The target was a PTS EIIA type-1 domain-containing protein from Mesoplasma.

Target sequence: MMFIKQNRAIKIYAPADGSILDLSAISNSSIKEIIAKEGFVLQTLKHSFVSPISGKIVMILKTKRAYKIKTKAGIQMLLFLVLEDNHWKIDKFVSNTENGKKVKALRTLCDISLKKNKTDLKEEIDQIINVPILLTNVNEKTLKILKFGEVKKGDLVAILK

The binder was a 63-residue minibinder with two helices.

Starting sequence: SEEEREDKREEFRDIVEILRNEYGEIINNNLSPEERKKEKKKYKKLLKKEYKKFKKELEELEQ

Here is the predicted structure of the unmutated complex.
Amino acid sequence: MMFIKQNRAIKIYAPADGSILDLSAISNSSIKEIIAKEGFVLQTLKHSFVSPISGKIVMILKTKRAYKIKTKAGIQMLLFLVLEDNHWKIDKFVSNTENGKKVKALRTLCDISLKKNKTDLKEEIDQIINVPILLTNVNEKTLKILKFGEVKKGDLVAILK
Amino acid sequence: SEEEREDKREEFRDIVEILRNEYGEIINNNLSPEERKKEKKKYKKLLKKEYKKFKKELEELEQ
């Protein structure tokens, strides 16, 4: 009996509303050189993020600023929250998951809790957040970014095949 | 301010932890001795680079 196996592409979704940028948008070249062979950046003003991929959580930083997700196929993805501006507006990073737990794409992964500033009650002071989505093991697959620029949370933005 | 400096220290610690985790994954593979040596050298160079950047950023915050 011949076994015919369809090799499904692994779908990667936008974790929040924002803009998809090339990896060159990352200012930290050390992370690019060690961690990612492929990836992209979501630049956003949002503070709540869904998982871009389904898998198992294999690392969460103590600070909750980074999440490493390993898919069933062995793909490893690092999601990192990077602030380019003043950190004093961030109260804490909140994880909605734990090490060893399964996560599904498009389910809430993490949130950023903001500090209230008594002298500045305007909630419209925007905090730019860069979210590198870094593929640290692609298992011989190729990343194809389907969409650069403006995206909404849950849009299909990349595939691995 | 001291809060800004502490935020920078925490950021640096996060970056180092990420680099260490990824390096650990790389060397946990079946590497030749030459590949292992190359990865270790690359990792040490990146740590040194991040430390220099961190020190510079702290100095800028001490005004």

The site combined a helical stretch of the target (S29 to I35), strand residues including M59, K68, L78 and F80, and loops at N28, L61 to R65 and L83 to N86. Every structure and every gain, loss or tie described here was computed, not measured. Each variant carried swaps in the binder and was compared with its parent, the best design up to that point.

## Variant 1: E4K and E50A

Following E4K and E50A, the binder was predicted to bind more strongly. Position 4 made no lasting contact before or after. In the second helix, E50 had hydrogen-bonded to target N28 and S30, whereas alanine only grazed target I34. The binder shifted, bringing its I15 against target S30 and I35 and its I18 against target L78, while its L19 and E22 lost some contacts. The smaller side chain may have allowed a better nonpolar fit, though neither swap was tested alone. This became the parent.

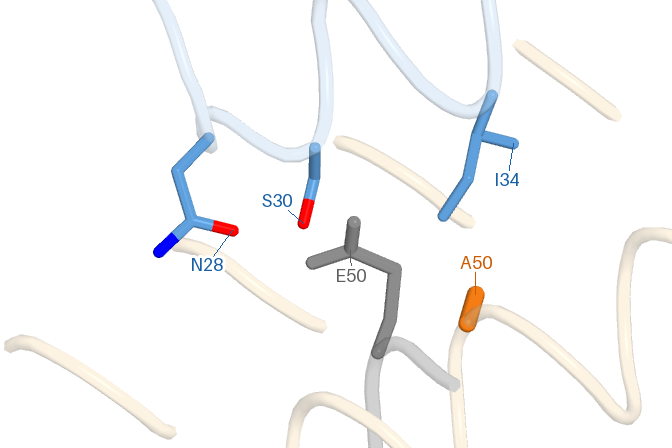
E50A near target N28, S30 and I34, with the old side chain gray, the new one orange and target residues blue. Dashes in these pictures mark polar contacts in a single prediction; only those that persist from model to model count as bonds in the text.

## Variant 2: E17L and E25N

The expected effect of E17L and E25N on affinity was strongly detrimental. In the first helix, leucine at 17 still lay against target L61 but could not make the glutamate's hydrogen bond to the target K62 backbone, a plausible cost. Position 25 remained only marginally in contact. The parent was retained.

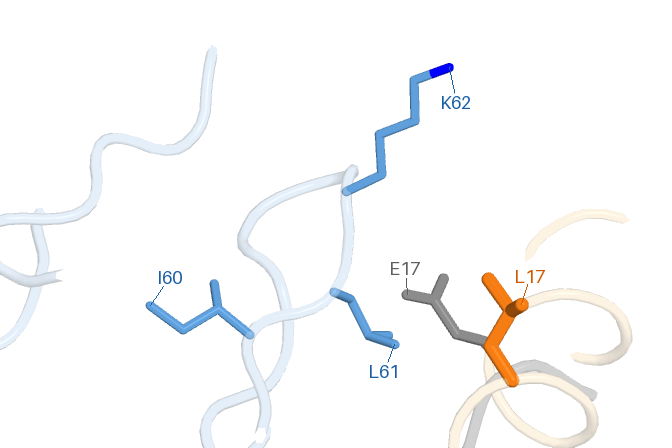
E17L beside target I60, L61 and K62.

## Variant 3: E3R and E25D

E3R with E25D gave a predicted loss of affinity. Arginine at 3 forfeited a salt bridge to target K89, and binder D14 lost its close fit against target T63. Aspartate at 25 gained a salt bridge to target K68, apparently too little to compensate. Both swaps were dropped.

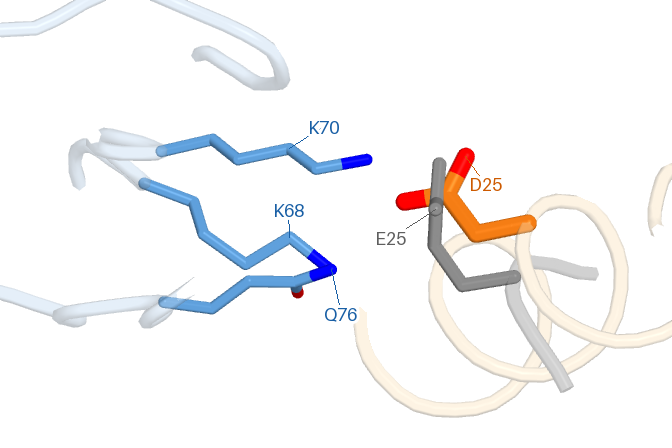
E25D near target K68, K70 and Q76.

## Variant 4: D14Q and E25R

For the D14Q and E25R variant, modelled affinity declined sharply. D14, in the first helix, had hydrogen-bonded to target T63 and paired with target R65. The longer glutamine did neither, resting on target L61 and F80. Arginine at 25 reached target V58 but put a positive charge near target K70. Either change could have hurt, and the parent stayed.

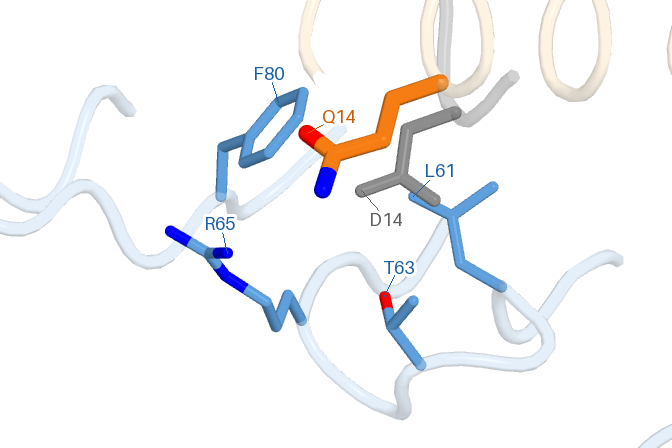
D14Q among target L61, T63, R65 and F80.

## Variant 5: E22Y, P33G and K53Q

Introducing E22Y, P33G and K53Q lowered the computed affinity. Neutral tyrosine at 22 gave up the salt bridge to target K68. Glutamine at 53, in the second helix, lost the bridge to target E33 and only brushed target S30. Position 33 of the binder stayed out of steady contact, while its I15 left target S30 and I35. The loss could not be assigned to one swap, and none was kept.

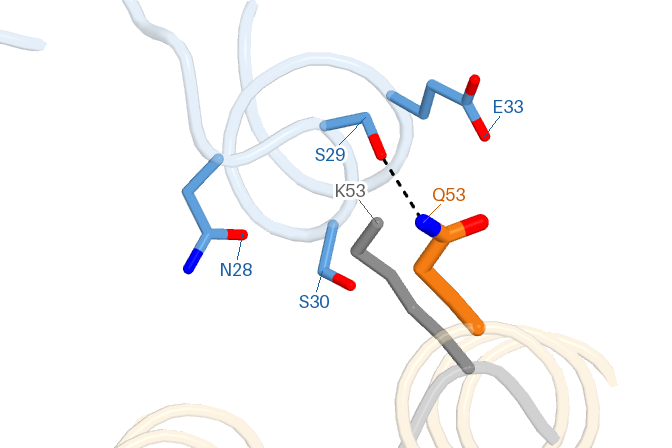
K53Q near target N28, S29, S30 and E33.

## Variant 6: I15M and K53R

Against the parent, the predicted hold of the I15M and K53R variant was neither firmer nor looser. Methionine kept both contacts of I15 and added target I31, and arginine preserved the salt bridge to target E33. However, position 53 withdrew from target S29 and S30, and binder I18 from target L78. These conservative swaps seemed to trade one contact for another, so the parent remained.

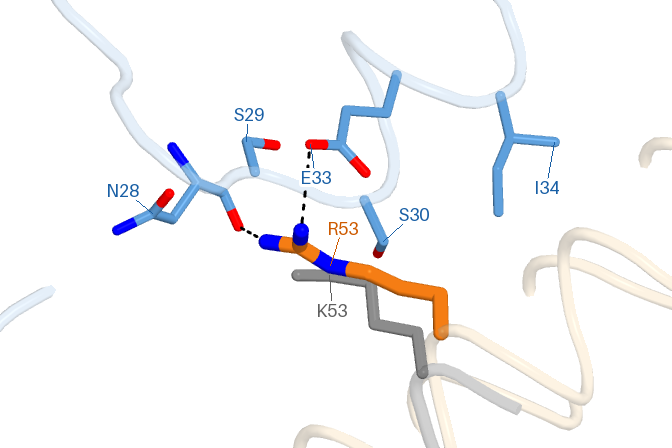
K53R near target N28, S29, S30, E33 and I34.

## Variant 7: E10Q, E11L and F54L

With E10Q, E11L and F54L, the binder was expected to bind more strongly. E11, in the first helix, had scarcely reached target R65, but leucine settled against target F80. Covering an aromatic ring with a nonpolar side chain was the likeliest benefit, although it was not isolated. Position 10 still rested on target T63, and position 54 had no steady contact. All three swaps passed into the new parent.

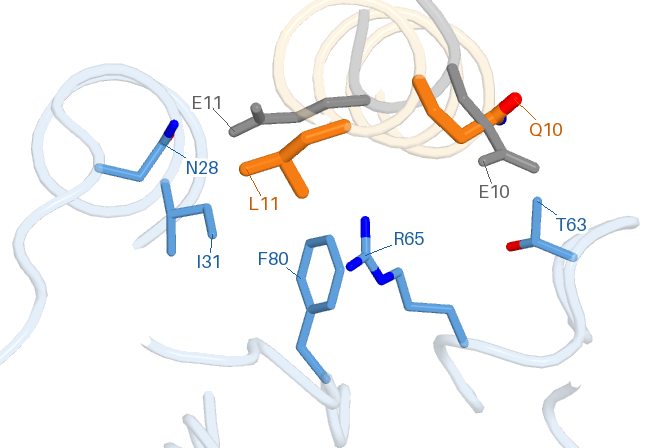
E11L and E10Q near target N28, I31, T63, R65 and F80.

## Variant 8: D14N and K53Q

The predicted effect of D14N and K53Q was beneficial. Asparagine lost the salt bridge to target R65 but, being the same length as aspartate, kept the T63 hydrogen bond and L61 contact. Glutamine at 53 exchanged its bridge to target E33 and several other contacts for a hydrogen bond to target S29. Binder D7 and K8 also closed on target E84, although D7 neared the like charge of target D85.

Neither lost bridge therefore appeared essential. K53Q had also been part of the less favorable variant 5, a reminder that an outcome belongs to the whole combination. This variant became the parent.

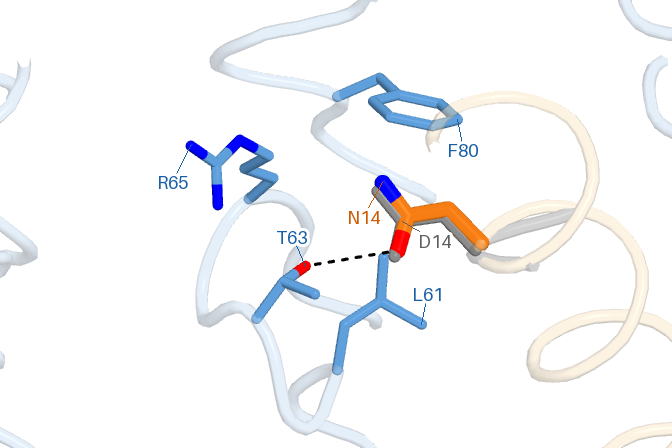
D14N among target L61, T63, R65 and F80.

## Variant 9: E3D, E17A and L19Y

E3D, E17A and L19Y brought a large predicted loss. Position 3 made no steady contact either way. Alanine at 17, like leucine earlier, gave up the hydrogen bond to the target K62 backbone, and it hardly reached target L61. Tyrosine at 19 stayed on target I34 and added a hydrogen bond to the target S30 backbone, but binder D7 and K8 came away from target E84. The swaps were discarded.

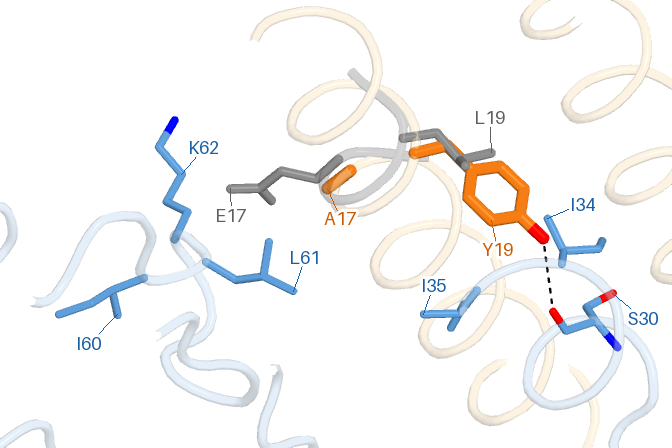
E17A and L19Y near target S30, I34, I35, I60, L61 and K62.

## Variant 10: K8Y and L11Y

For K8Y with L11Y, computed affinity fell steeply. In the parent, K8 formed a salt bridge with target E84, and L11 nestled among target F80, L83 and E84. Both tyrosines lay toward target N28 instead, suggesting that the bulky rings could not fill those roles. The parent was retained.

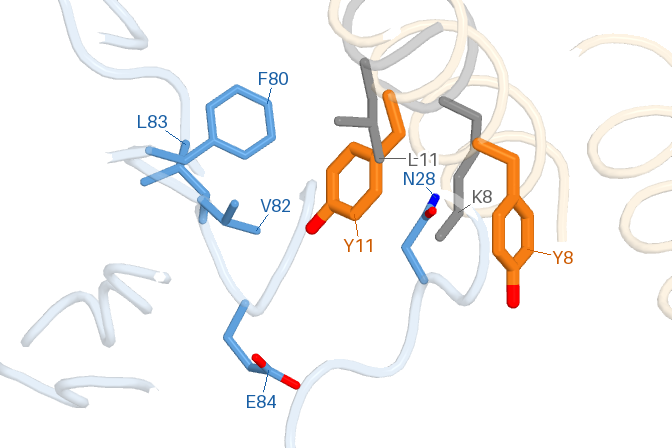
L11Y and K8Y near target N28, F80, V82, L83 and E84.

## Variant 11: E22Y and E57A

Introducing E22Y and E57A greatly lowered predicted affinity. No reliable bound arrangement emerged, so new contacts could not be read. The swaps removed the glutamates that had paired with target K68 and hydrogen-bonded to target N28, perhaps loosening both helices at once. Neither was kept.

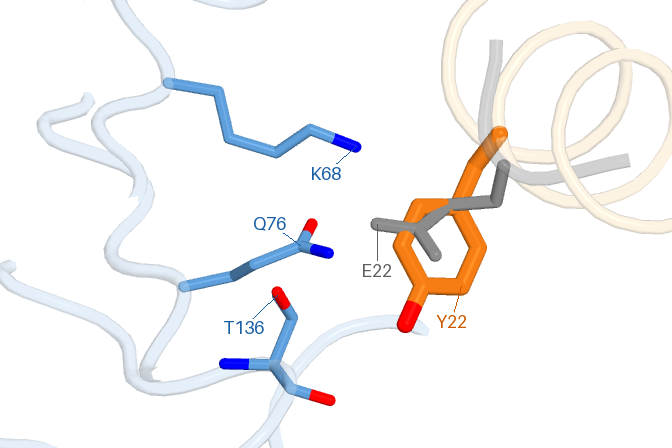
E22Y, with the variant laid onto the parent's pose, near target K68, Q76 and T136.

## Variant 12: D7F, L11R and E17M

The modelled hold of the D7F, L11R and E17M variant was far looser than the parent's, and its placement was uncertain. D7 had hydrogen-bonded to the backbone of target D85 and N86, and E17 to that of target K62. Phenylalanine and methionine could not be expected to replace those bonds, while arginine introduced charge where leucine had covered target F80. The parent stayed.

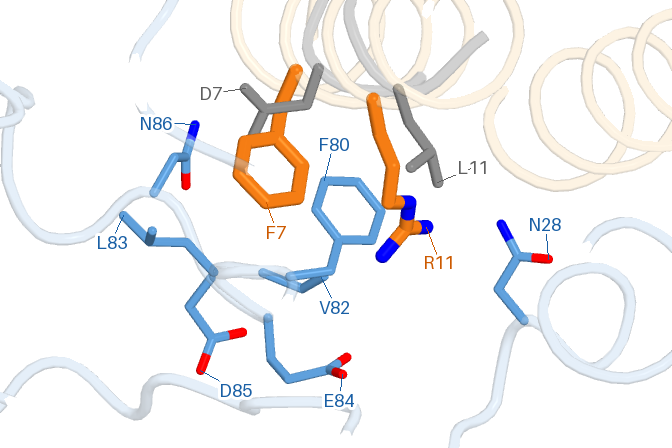
D7F and L11R near target N28, F80 and V82 through N86.

## Variant 13: E3Y and N14L

Following E3Y and N14L, the binder was predicted to bind much more weakly. Tyrosine at 3 gained contact with target D85. Leucine at 14 moved onto target R65 and F80 and lost the T63 hydrogen bond, as glutamine had. The binder shifted, and its D7 and K8 lost contacts with target E84. Position 14 seemed to need a short polar side chain, and both swaps were dropped.

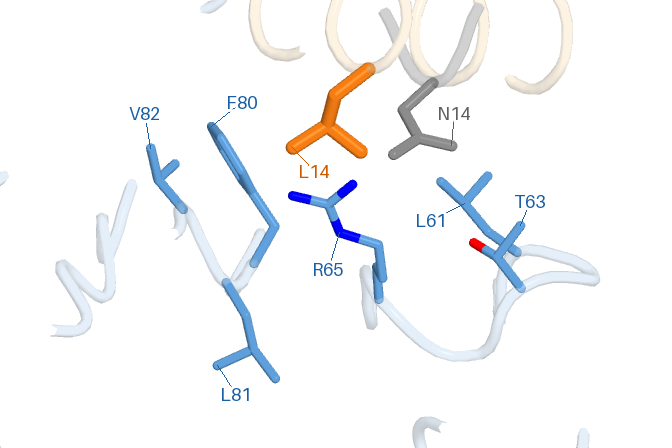
N14L near target L61, T63, R65, F80, L81 and V82.

## Variant 14: E25M and Q53E

The computed effect of E25M and Q53E was strongly detrimental. In this parent E25 formed a salt bridge with target K68, which methionine lost. Glutamate at 53 kept the hydrogen bond to target S29 and added contact with target N28. The missing bridge was the more visible cost, though the new charge at 53 might have contributed. The parent was unchanged.

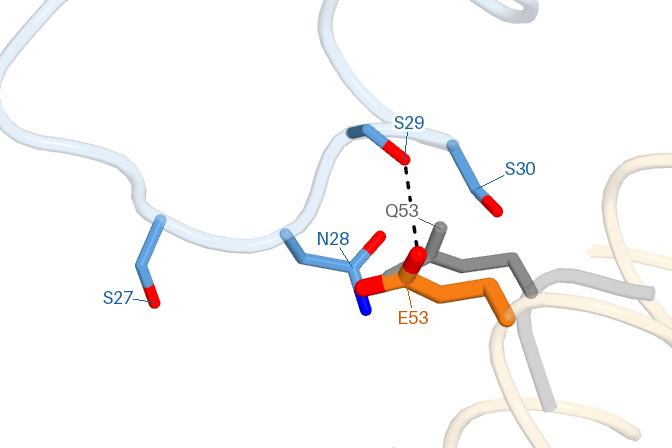
Q53E near target S27, N28, S29 and S30.

## Variant 15: L11V and I15L

L11V with I15L produced a large predicted drop in affinity. The shorter valine no longer reached target F80, and leucine at 15 kept target I35 but lost S30. Binder D7 and K8 also lost contacts with target E84. New salt bridges from binder E25 to target K70 and binder K49 to target E33 did not make up the difference. Shape apparently mattered even among similar nonpolar residues, and the parent was kept.

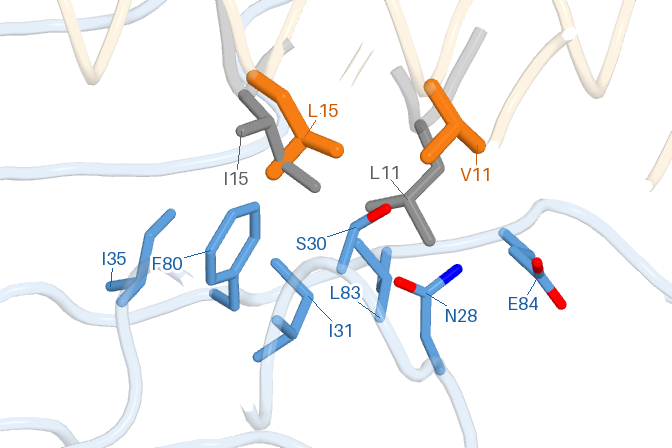
L11V and I15L near target N28, S30, I31, I35, F80, L83 and E84.

## Variant 16: K8Y and K49H

For K8Y with K49H, expected affinity declined greatly, and no dependable complex was obtained. Tyrosine again removed the charge that had paired with target E84, while histidine replaced a lysine that had lain along target I34. Their separate effects could not be resolved, and neither was carried forward.

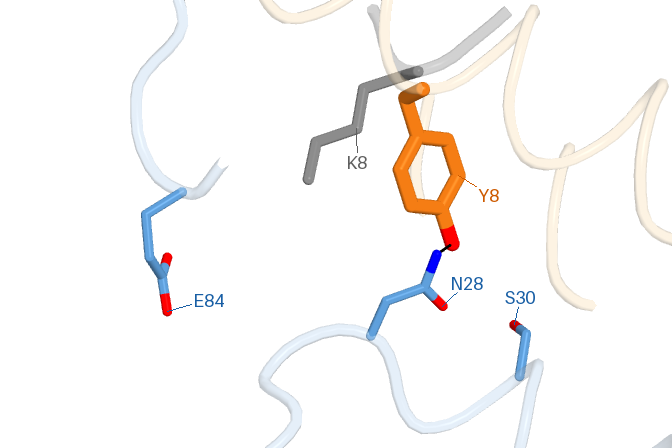
K8Y near target N28, S30 and E84.

## The final design

Variant 8 was the best overall, carrying E4K, E10Q, E11L, D14N, E50A, K53Q and F54L. It was predicted to bind far better than the starting design, with a confidently modelled interface.

Final sequence: SEEKREDKRQLFRNIVEILRNEYGEIINNNLSPEERKKEKKKYKKLLKKAYKQLKKELEELEQ

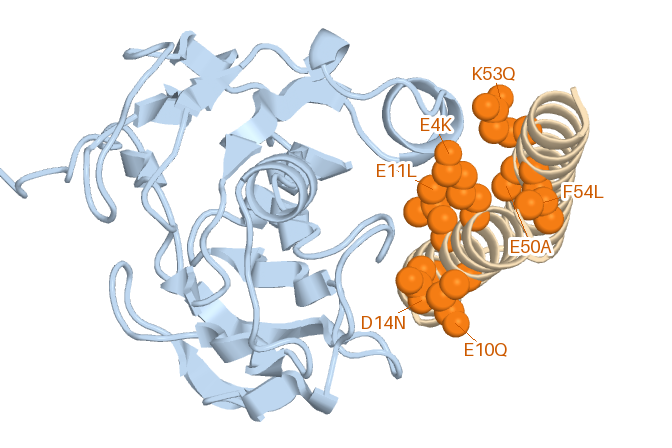
The final complex, with the target pale blue, the binder pale orange and side chains that differ from the start as orange spheres.

## What the target wanted

The predictions favored a nonpolar core on the binder's first helix: leucine at 11 against target F80 and L83, isoleucine at 15 against target S30 and I35, and I18 against target I35, M59, L78 and F80. Methionine appeared tolerable at 15. Binder L19, L46 and K49 covered target I34.

Around this core, they favored well-placed polar groups. Binder D7 bonded to the target D85 and N86 backbone, K8 paired with target E84, a short N14 reached target T63, and E17 bonded to the target K62 backbone. Binder N21, E22 and E25 converged on target K68. On the second helix, a small alanine at 50 accompanied hydrogen bonds from Q53 and E57 to target S29 and N28.

The models disfavored variants with tyrosine at 8 or 22, a bulkier, shorter or charged replacement for L11, glutamine or leucine at 14, a nonpolar residue at 17, or loss of the negative charge at 25. Because swaps were always combined, these were trends rather than isolated effects.